Client: The target is a bacterial methyltransferase, with this sequence: MKNNVKEKFNAHASQYDEQRRKLIPCFFDFYSIPVSLLHFPKKTLRILDMGAGTGLFSSFVKEKYPDAHFTLIDVSDQMLEKAKERFKNEQHIEFIVSDITSYKFEHSFDIVISSLAIHHLEDEQKQKLYEQIYDLLHTGGIFINADQVLGPSSIIEELYKKDWSERIAASGLTHEQIEAAHERTKLDKMATLHDQLNWLTASGFSTVDCIYKFFNFVVMYAQK

The starting minibinder is: MTPREYLEGQLKFMLIEQLLRQRGEDVREAREKYLRIMEEGERTGDADAVFDAIMDLKDEYLGMSDEEYAEAFEEYMDEVFEDFFFYGRFRYR

The predicted pose of the binder on its target:
């Protein structure tokens, strides 16, 4: 019984995983590693998702801390409408449609998360945002940024671009979806990993590191 | 468990939650059991036992066949990956 059930499920999952592994082999690590790092003992945490989009990153954190208070902020009301549907009937979730660089928060937080959002900001805005995040966190609080970074040299950046282009082309996405993804990246304002870790340290964080890297996909960790 | 094994269990339970909500059913009891399953998996490192226990939750709360659940999970993962690709599409000002 148990072996047969597992074999049937794994057969479906294997076929699905094979196609998606070619697309984004780092997807599971990119989201699972941040969640694995969260070891807060208290159950009533305050968590901020900066540039929350559809709330995907928050949803993984919420499964670990279902009673935490979440604030999801994003400039896109359309994205946050999807997040509201994702969290329908959930308590203690606040949604804010605003520019993350200009909004004034009335609370401090235990955890700040962000994914695929901060790389859209200019370098000066990134630096100021990191200073704001430091100020928003309680002592011992954690900032996790799962994002894309600029290669440290033109040679390395071209390797990153080539890898990403090949993965997108092999993704099974429609040509319209692929074109949209490429148009989005033209507007990216990525900074190098080195600069961003330095900016986090300069903001006052006592523990700063890159804890996962797959080409230009990184998870940065900073503790106040 | 490895962070990847943890996330895989999470995703499987998140589908159970979604389906319960679509039926208008309360998720709190299932979620409490899930959290205990994950705590035990972290203590033992036994990801296979976690998988089996989450499938027991699927049987208890949804009554879906394994094949129906696997198809639903494939569709759910398609949505998750599309979310990942289109995440920044509407975020750029």
């Amino acid at each position: 019984m148990k072996n047969n059930v597992k074999e049937k499920f794994n057969a479906h999952a294997s076929q699905y995983d094979e196609q998606r592994r070619k697309l984004i082999p780092c997807f599971f690590d990119f989201y699972s590693i941040p969640v694995s790092l969260l070891h807060f003992p208290k159950k009533t945490l305050r968590i901020l998702d900066m540039g929350a989009g559809t709330g995907l990153f928050s949803s993984f954190v919420k499964e670990k801390y279902p009673d935490a208070h979440f604030t999801l902020i994003d400039v896109s009301d359309q994205m946050l409408e999807k997040a509201k549907e994702r969290f329908k009937n959930e308590q203690h979730i606040e949604f804010i449609v605003s520019d993350i660089t200009s909004y004034k928060f009335e609370h401090s937080f235990d955890i700040v998360i962000s994914s695929l959002a901060i790389h859209h900001l200019e370098d000066e805005q990134k630096q100021k945002l990191y200073e704001q995040i430091y100020d928003l966190l309680h002592t011992g609080g954690i900032f996790i940024n799962a994002d894309q970074v600029l290669g440290p040299s033109s040679i390395i950046e071209e390797l990153y671009k080539k890898d990403w282009s090949e993965r997108i082309a092999a993704s099974g996405l429609t040509h319209e979806q692929i074109e949209a993804a490429h148009e989005r990246t033209k507007l990216d304002k990525m900074a190098t990993l080195h600069d961003q870790l330095n900016w986090l340290t300069a903001s006052g964080f006592s523990t700063v590191d890159c804890i996962y890297k797959f080409f230009n996909f990184v998870v940065m960790y900073a503790q106040k | 468990m490895t962070p990847r094994e943890y996330l895989e269990g999470q995703l499987k339970f998140m589908l159970i939650e979604q389906l319960l909500r679509q039926r208008g059913e309360d998720v709190r009891e299932a979620r409490e059991k899930y959290l205990r399953i994950m705590e035990e998996g972290e203590r033992t490192g036994d990801a296979d036992a976690v998988f089996d226990a989450i499938m027991d939750l699927k049987d208890e709360y949804l009554g879906m066949s394994d094949e129906e659940y696997a198809e639903a999970f494939e569709e759910y993962m398609d949505e998750v990956f599309e979310d990942f690709f289109f995440y920044g599409r509407f975020r750029y000002r």

Consultant: All structures and binding effects here are computed rather than measured, and would need confirming by experiment.

Client: The binder's Phe73, in helix 4, rests on the target's Phe9. Is binding predicted to be lost with F73P?

Consultant: Yes, predicted binding declines, and no reliable pose emerges. Proline lacks a backbone hydrogen-bond donor and probably disturbs the helix. The starting design remains the reference.

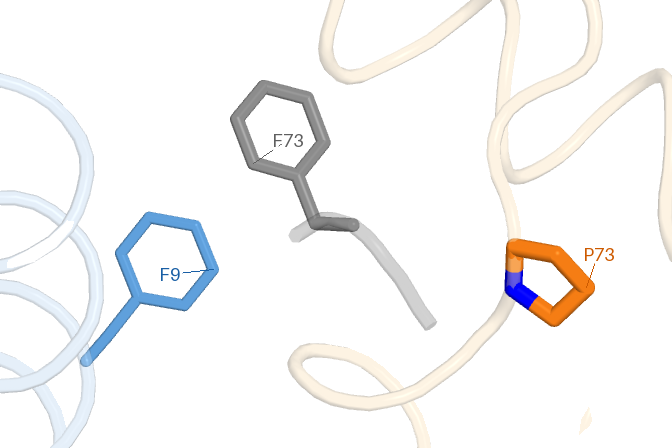
F73P laid onto the earlier pose near target Phe9, with the old side chain gray, the new one orange and target residues blue. Here and below, any dashes link polar atoms that lie close in one sampled model; only those that persist from model to model count as bonds in the text.

Client: In helix 4, Phe85 touches the target's Ile24, Trp164, Ile168 and Leu173, while Phe90 touches its Met79. How does F85M/F90L fare against the reference?

Consultant: About equally in the predictions, so it isn't kept. Met85 meets the target's Leu23, Ile24 and Trp164, and Leu90 its Arg184. Both remain hydrophobic, which may explain the tolerance.

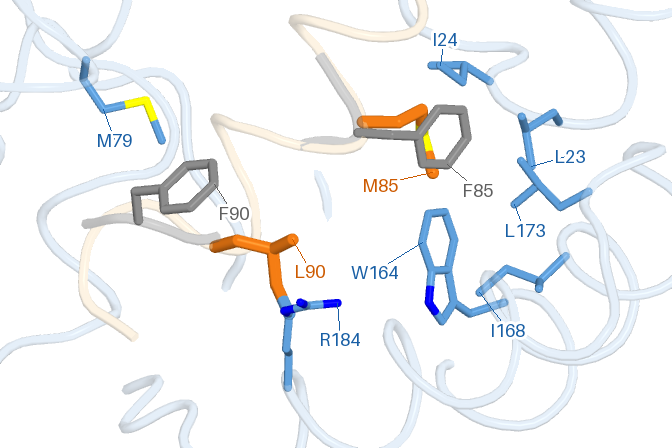
F85M/F90L with target residues including Ile24, Met79, Trp164 and Arg184.

Client: Asp83, also in helix 4, hydrogen-bonds to the target's Thr54 and forms a salt bridge with its Arg86. Quick sanity check on D83R: gain, loss, or wash?

Consultant: A predicted loss, without a dependable pose. Reversing the charge likely replaces attraction to Arg86 with repulsion. The reference stands.

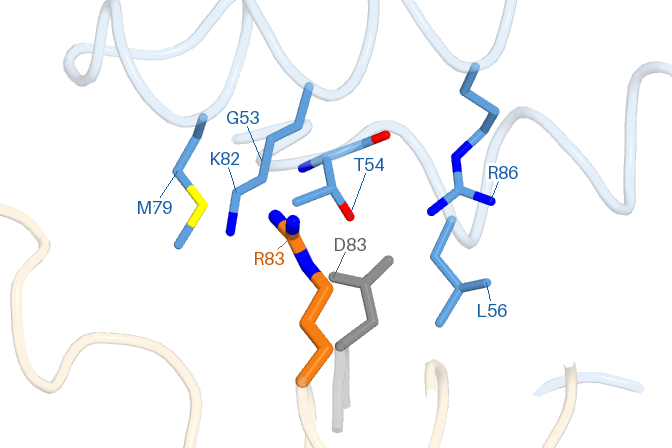
D83R laid onto the earlier pose near target Thr54, Leu56 and Arg86.

Client: Tyr92, in the binder's terminal loop, lies against the target's His120 and Leu187. Does Y92F compromise recognition?

Consultant: No, predicted recognition improves, and this becomes the reference. Phe92 keeps the His120 contact without the hydroxyl, but the contacts don't explain the gain.

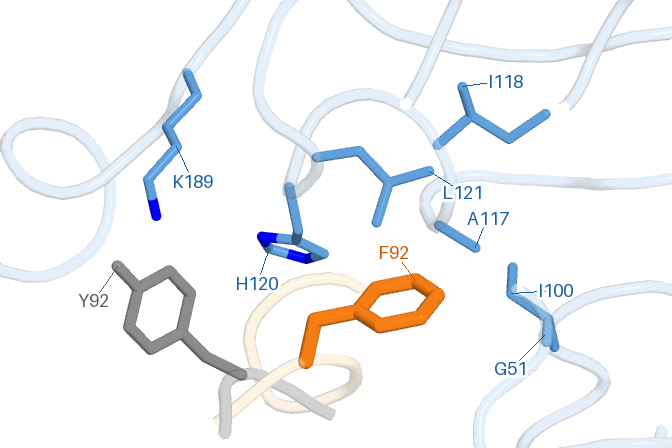
Y92F with target residues including Ala117, Ile118 and His120.

Client: Arg89 in helix 4 hydrogen-bonds to the target's Gln148. Is binding lost with R89I?

Consultant: No, a large gain is predicted, making this the new reference. Ile89 nestles against the target's Leu116, Trp164 and Phe217, a greasy patch that probably suits a compact hydrocarbon better than a charge. The binder's Phe90 backbone also gains a hydrogen bond to target Arg184, and its Arg91 gains one to the backbone of target Leu116.

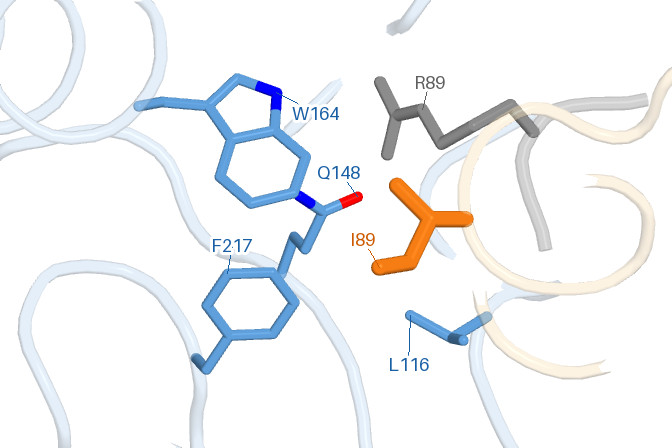
R89I, with the old binder laid onto the new pose, near target Leu116, Gln148, Trp164 and Phe217.

Client: Glu29 in helix 2 has no lasting contact with the target. How does E29P compare with the reference?

Consultant: It fares about equally in the model and isn't carried forward. Pro29 also stays clear of the target, which may be why it is tolerated. Elsewhere, binder Phe51 leaves target Lys6 and Phe9, while binder Phe81 picks up target Ile24.

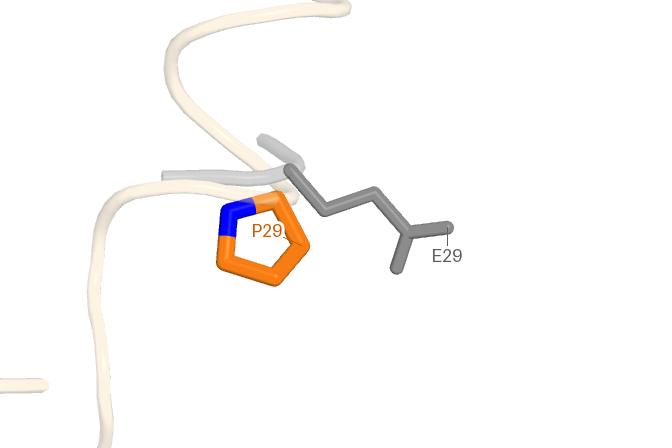
E29P, with no target residue near enough to draw.

Client: Gln10 in helix 1 hydrogen-bonds to the backbone of the target's Phe60 and touches its Glu63. Tyr69 in helix 4 touches its Phe9. Is Q10M/Y69F a gain, loss, or wash?

Consultant: A predicted gain, and both mutations enter the reference. Met10 lies against Phe60 and Glu63, while Phe69 has no persistent target contact. The binder's Arg4 also gains a salt bridge with target Asp29. Methionine plausibly suits the aromatic surface, but neither mutation can be credited alone.

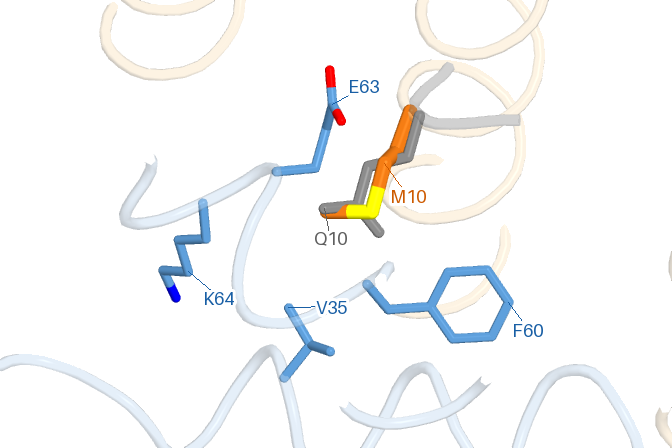
Q10M with target Val35, Phe60, Glu63 and Lys64.

Client: With Met10 now against the target's Phe60 and Glu63, does M10N compromise recognition?

Consultant: Yes, predicted recognition drops sharply, so methionine stays. Asn10 retains Glu63 but loses Phe60. A short, polar side chain seems poorly suited to covering that ring.

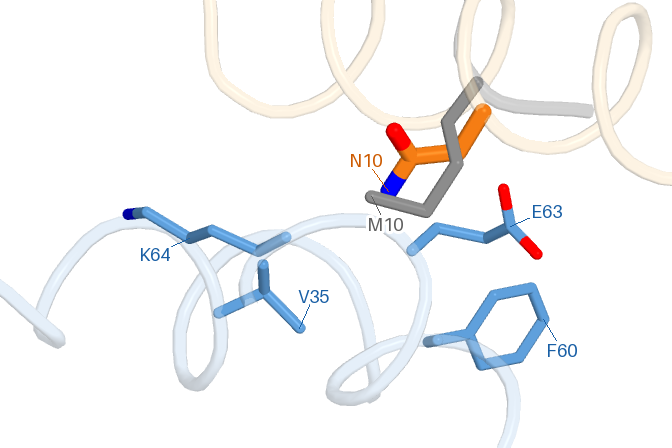
M10N with target Val35, Phe60, Glu63 and Lys64.

Client: Gly88 in helix 4 only grazes the target's Leu116. Is binding lost with G88Q?

Consultant: No, predicted binding is preserved, and the reference is unchanged. Gln88 hydrogen-bonds to the target's Thr54 and touches its Leu56. The cost of shielding a polar group from water may offset those additions.

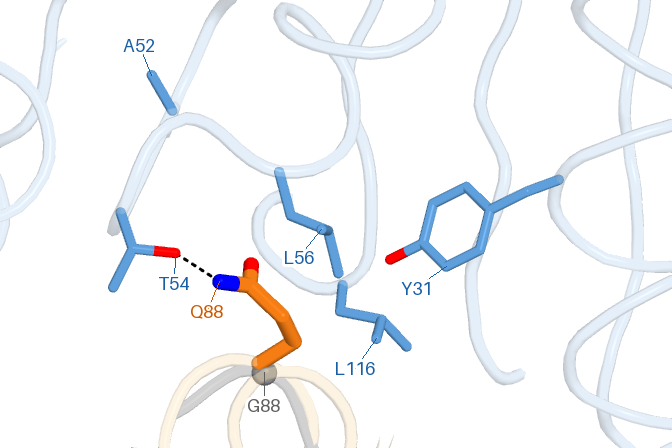
G88Q with target residues including Thr54, Leu56 and Leu116.

Client: Asp83 has its hydrogen bond to target Thr54 and salt bridge with Arg86, and touches Leu56. Phe92 now rests on target Ala180 and Ala181. How does D83I/F92Y fare?

Consultant: Worse than the reference, by prediction, so it is dropped. Ile83 still touches Thr54 and Leu56 but makes neither polar bond, and Tyr92 moves to target Arg184. Losing the aspartate is a plausible cause, as with D83R, but the pair also undoes the earlier favorable Y92F.

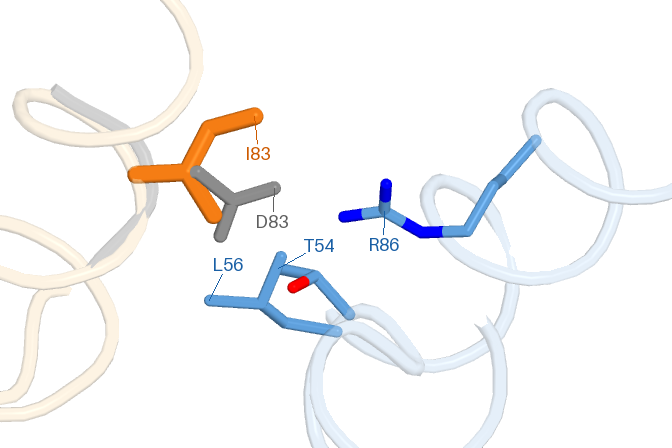
D83I with target Thr54, Leu56 and Arg86.

Client: Arg21 in helix 1 touches the target's Asn89 and forms a salt bridge with its Glu90. Quick check on R21A: gain, loss, or wash?

Consultant: A predicted wash, leaving the reference as it is. Ala21 merely brushes Asn89. The salt bridge may be worth little because water competes for both charges.

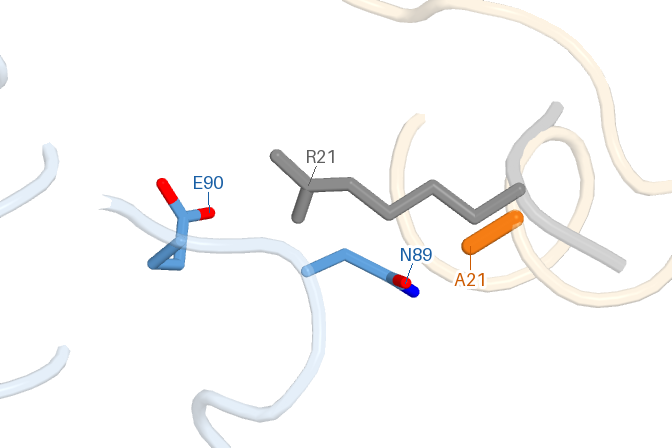
R21A with target Asn89 and Glu90.

Client: Met10 covers the target's Phe60 and Glu63, and Phe90 now sits among its Trp164, Ile168, Leu173 and Ala181. Does M10F/F90V compromise recognition?

Consultant: Yes, severely in the predictions, with no trustworthy pose, so neither is kept. A rigid ring might crowd position 10, and valine might underfill the hydrophobic site at 90. Their effects can't be separated.

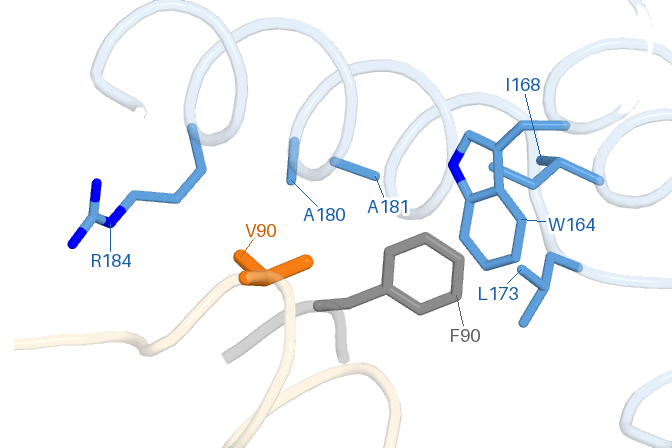
F90V with target residues including Trp164, Ile168, Leu173 and Ala181.

Client: Phe13 in helix 1 skims the target's Glu63. Arg91, in the terminal loop, touches its His120 and hydrogen-bonds through the backbone to its Arg184. Is binding lost with F13Y/R91K?

Consultant: Yes, predicted binding declines steeply, and the reference holds. Tyr13 still hardly meets Glu63. Lys91 keeps His120 but trades the Arg184 bond for one to the backbone of target Leu116. Binder Phe86 also loses target Leu173. A shifted tail could be responsible, though neither mutation is isolated.

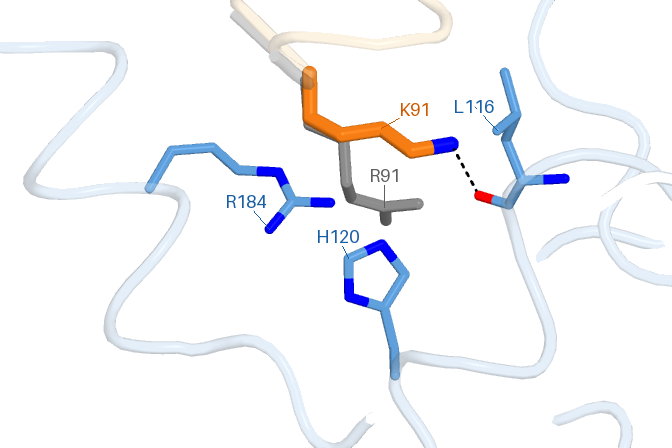
R91K with target Leu116, His120 and Arg184.

Client: Met10 lies on the target's Phe60 and Glu63, while Glu74 in helix 4 has only glancing contact with its Ala13, Tyr16 and Arg20. How does M10I/E74T compare with the reference?

Consultant: It is predicted to fare worse and is set aside. Ile10 keeps both partners and Thr74 touches Tyr16, but binder Arg4 loses its salt bridge with target Asp29. Both new residues branch close to the backbone, which helices tend to disfavor, so either could contribute.

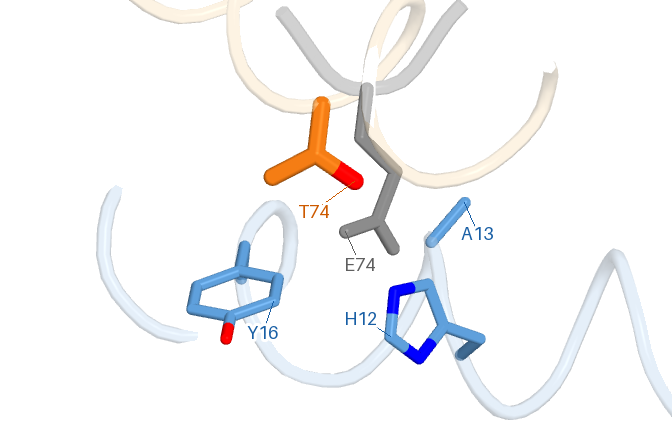
E74T with target His12, Ala13 and Tyr16.

Client: Pro3, at the start of helix 1, fits against the target's Ser32, Ile33 and Ser36. P3I: gain, loss, or wash?

Consultant: A large predicted loss, so proline stays. Ile3 retains only Ser36, while binder Arg4 loses target Phe28 and binder Tyr6 loses target Val35. Proline's compact ring probably both starts the helix and seats it closely.

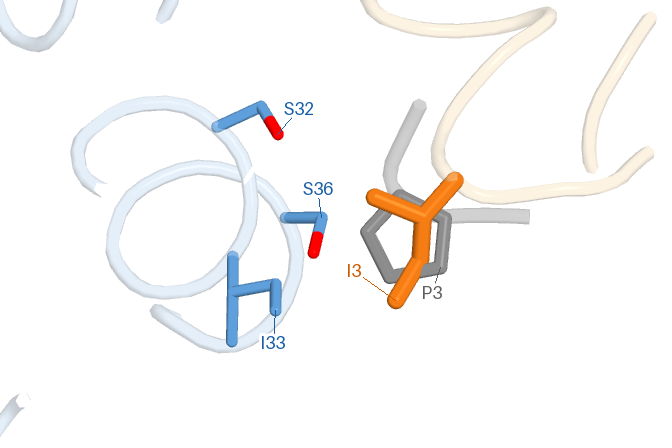
P3I with target Ser32, Ile33 and Ser36.

Client: Phe81 in helix 4 contacts the target's Arg20, Ile24 and Phe27. Does F81Y compromise recognition?

Consultant: No, predicted recognition is essentially unaffected, and the reference stays. Tyr81 touches target Arg21 and Phe27, and binder Asp78 switches its salt bridge from target Arg20 to Arg21. Keeping a ring against Phe27 may be enough.

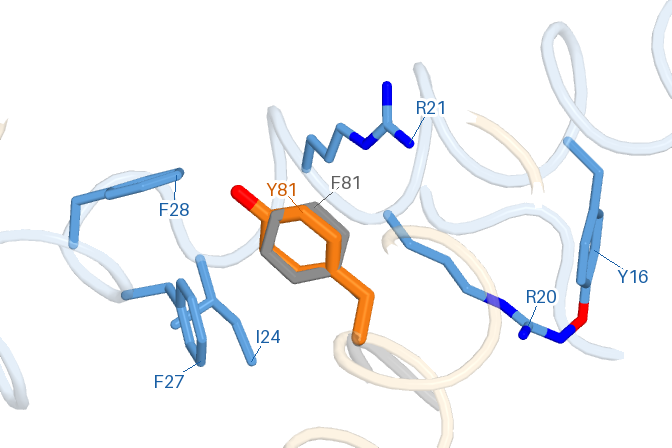
F81Y with target residues including Arg20, Arg21, Ile24 and Phe27.

Client: Phe92 rests on the target's Ala180 and Ala181. Is binding lost with F92R?

Consultant: No, it is predicted to be preserved, though the mutation isn't adopted. Arg92 just grazes target Met79, while binder Glu8, Lys12 and Asp48 regain target Phe28, Phe9 and Lys6, respectively. Those contacts may compensate, or the ring may be dispensable in this loop.

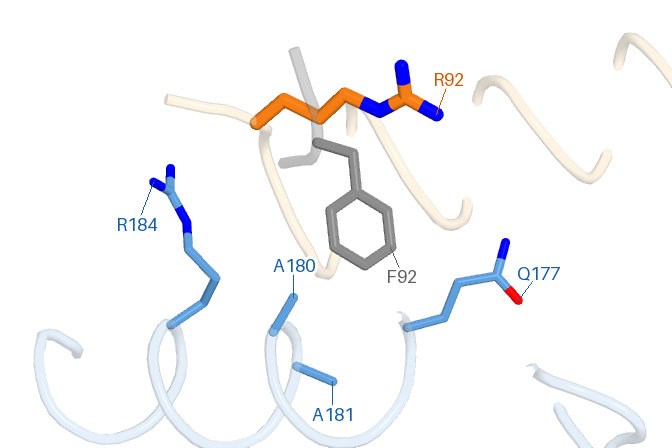
F92R with target Gln177, Ala180, Ala181 and Arg184.

Client: Tyr6 in helix 1 leans on the target's Val35. How does Y6W fare against the reference?

Consultant: Far worse in the predictions, so tyrosine stays. Trp6 keeps Val35 and adds target Lys64, while binder Asp78 loses its salt bridge with target Arg20. The larger ring might unseat the binder, but the local contacts don't explain so large a drop.

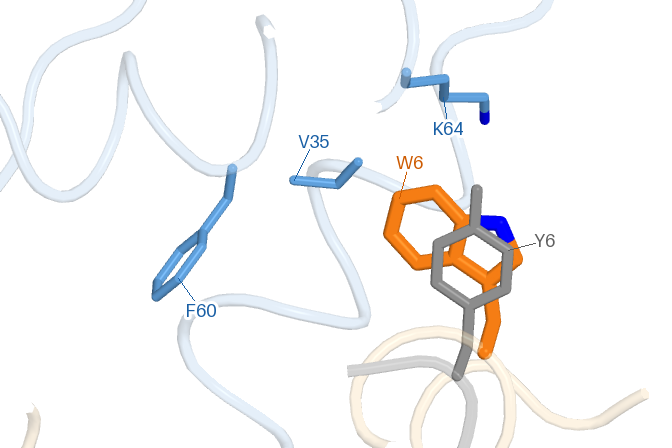
Y6W with target Val35, Phe60 and Lys64.

Client: Which design comes out best overall?

Consultant: The one carrying Q10M/Y69F/R89I/Y92F, which has a confidently modelled interface and is predicted to bind far better than the start. Its sequence is: MTPREYLEGMLKFMLIEQLLRQRGEDVREAREKYLRIMEEGERTGDADAVFDAIMDLKDEYLGMSDEEFAEAFEEYMDEVFEDFFFYGIFRFR

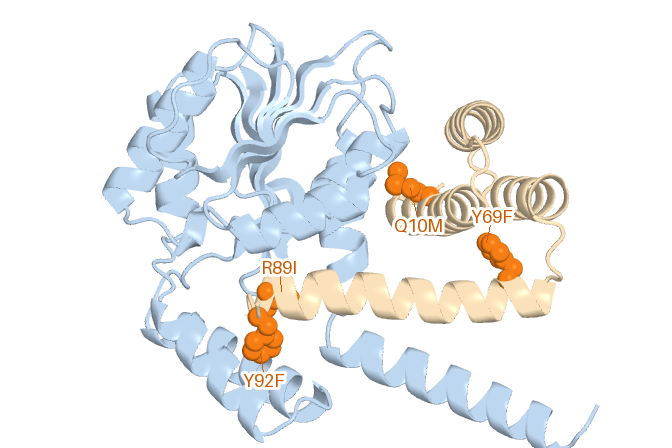
The whole final complex, with the target pale blue, the binder pale orange and side chains that differ from the start as orange spheres.

Client: So what does this target want from a binder?

Consultant: The predictions favor an interface carried mainly by helices 1 and 4. In helix 1, they favor compact Pro3 against target Ser32, Ile33 and Ser36, tyrosine at 6 against target Val35, and flexible, nonpolar Met10 on target Phe60. Binder Leu7, Leu11 and Met14 also cover Phe60, though their individual importance is untested.

In helix 4, the clearest gain comes from hydrophobic Ile89 against target Leu116, Trp164 and Phe217. Binder Phe90 fills the neighboring hydrophobic site, while the rings at 81 and 84 lie on target Phe27. Position 83 appears to need an acid facing target Thr54 and Arg86. Arg91 is prudent to keep, whereas positions 21, 29, 88 and 92 each tolerate a very different side chain.

The predictions disfavor proline at 73, arginine at 83 or 89, isoleucine at 3, tryptophan at 6 and asparagine at 10. They favor matching each side chain's size and chemistry to its patch of the target over simply adding contacts.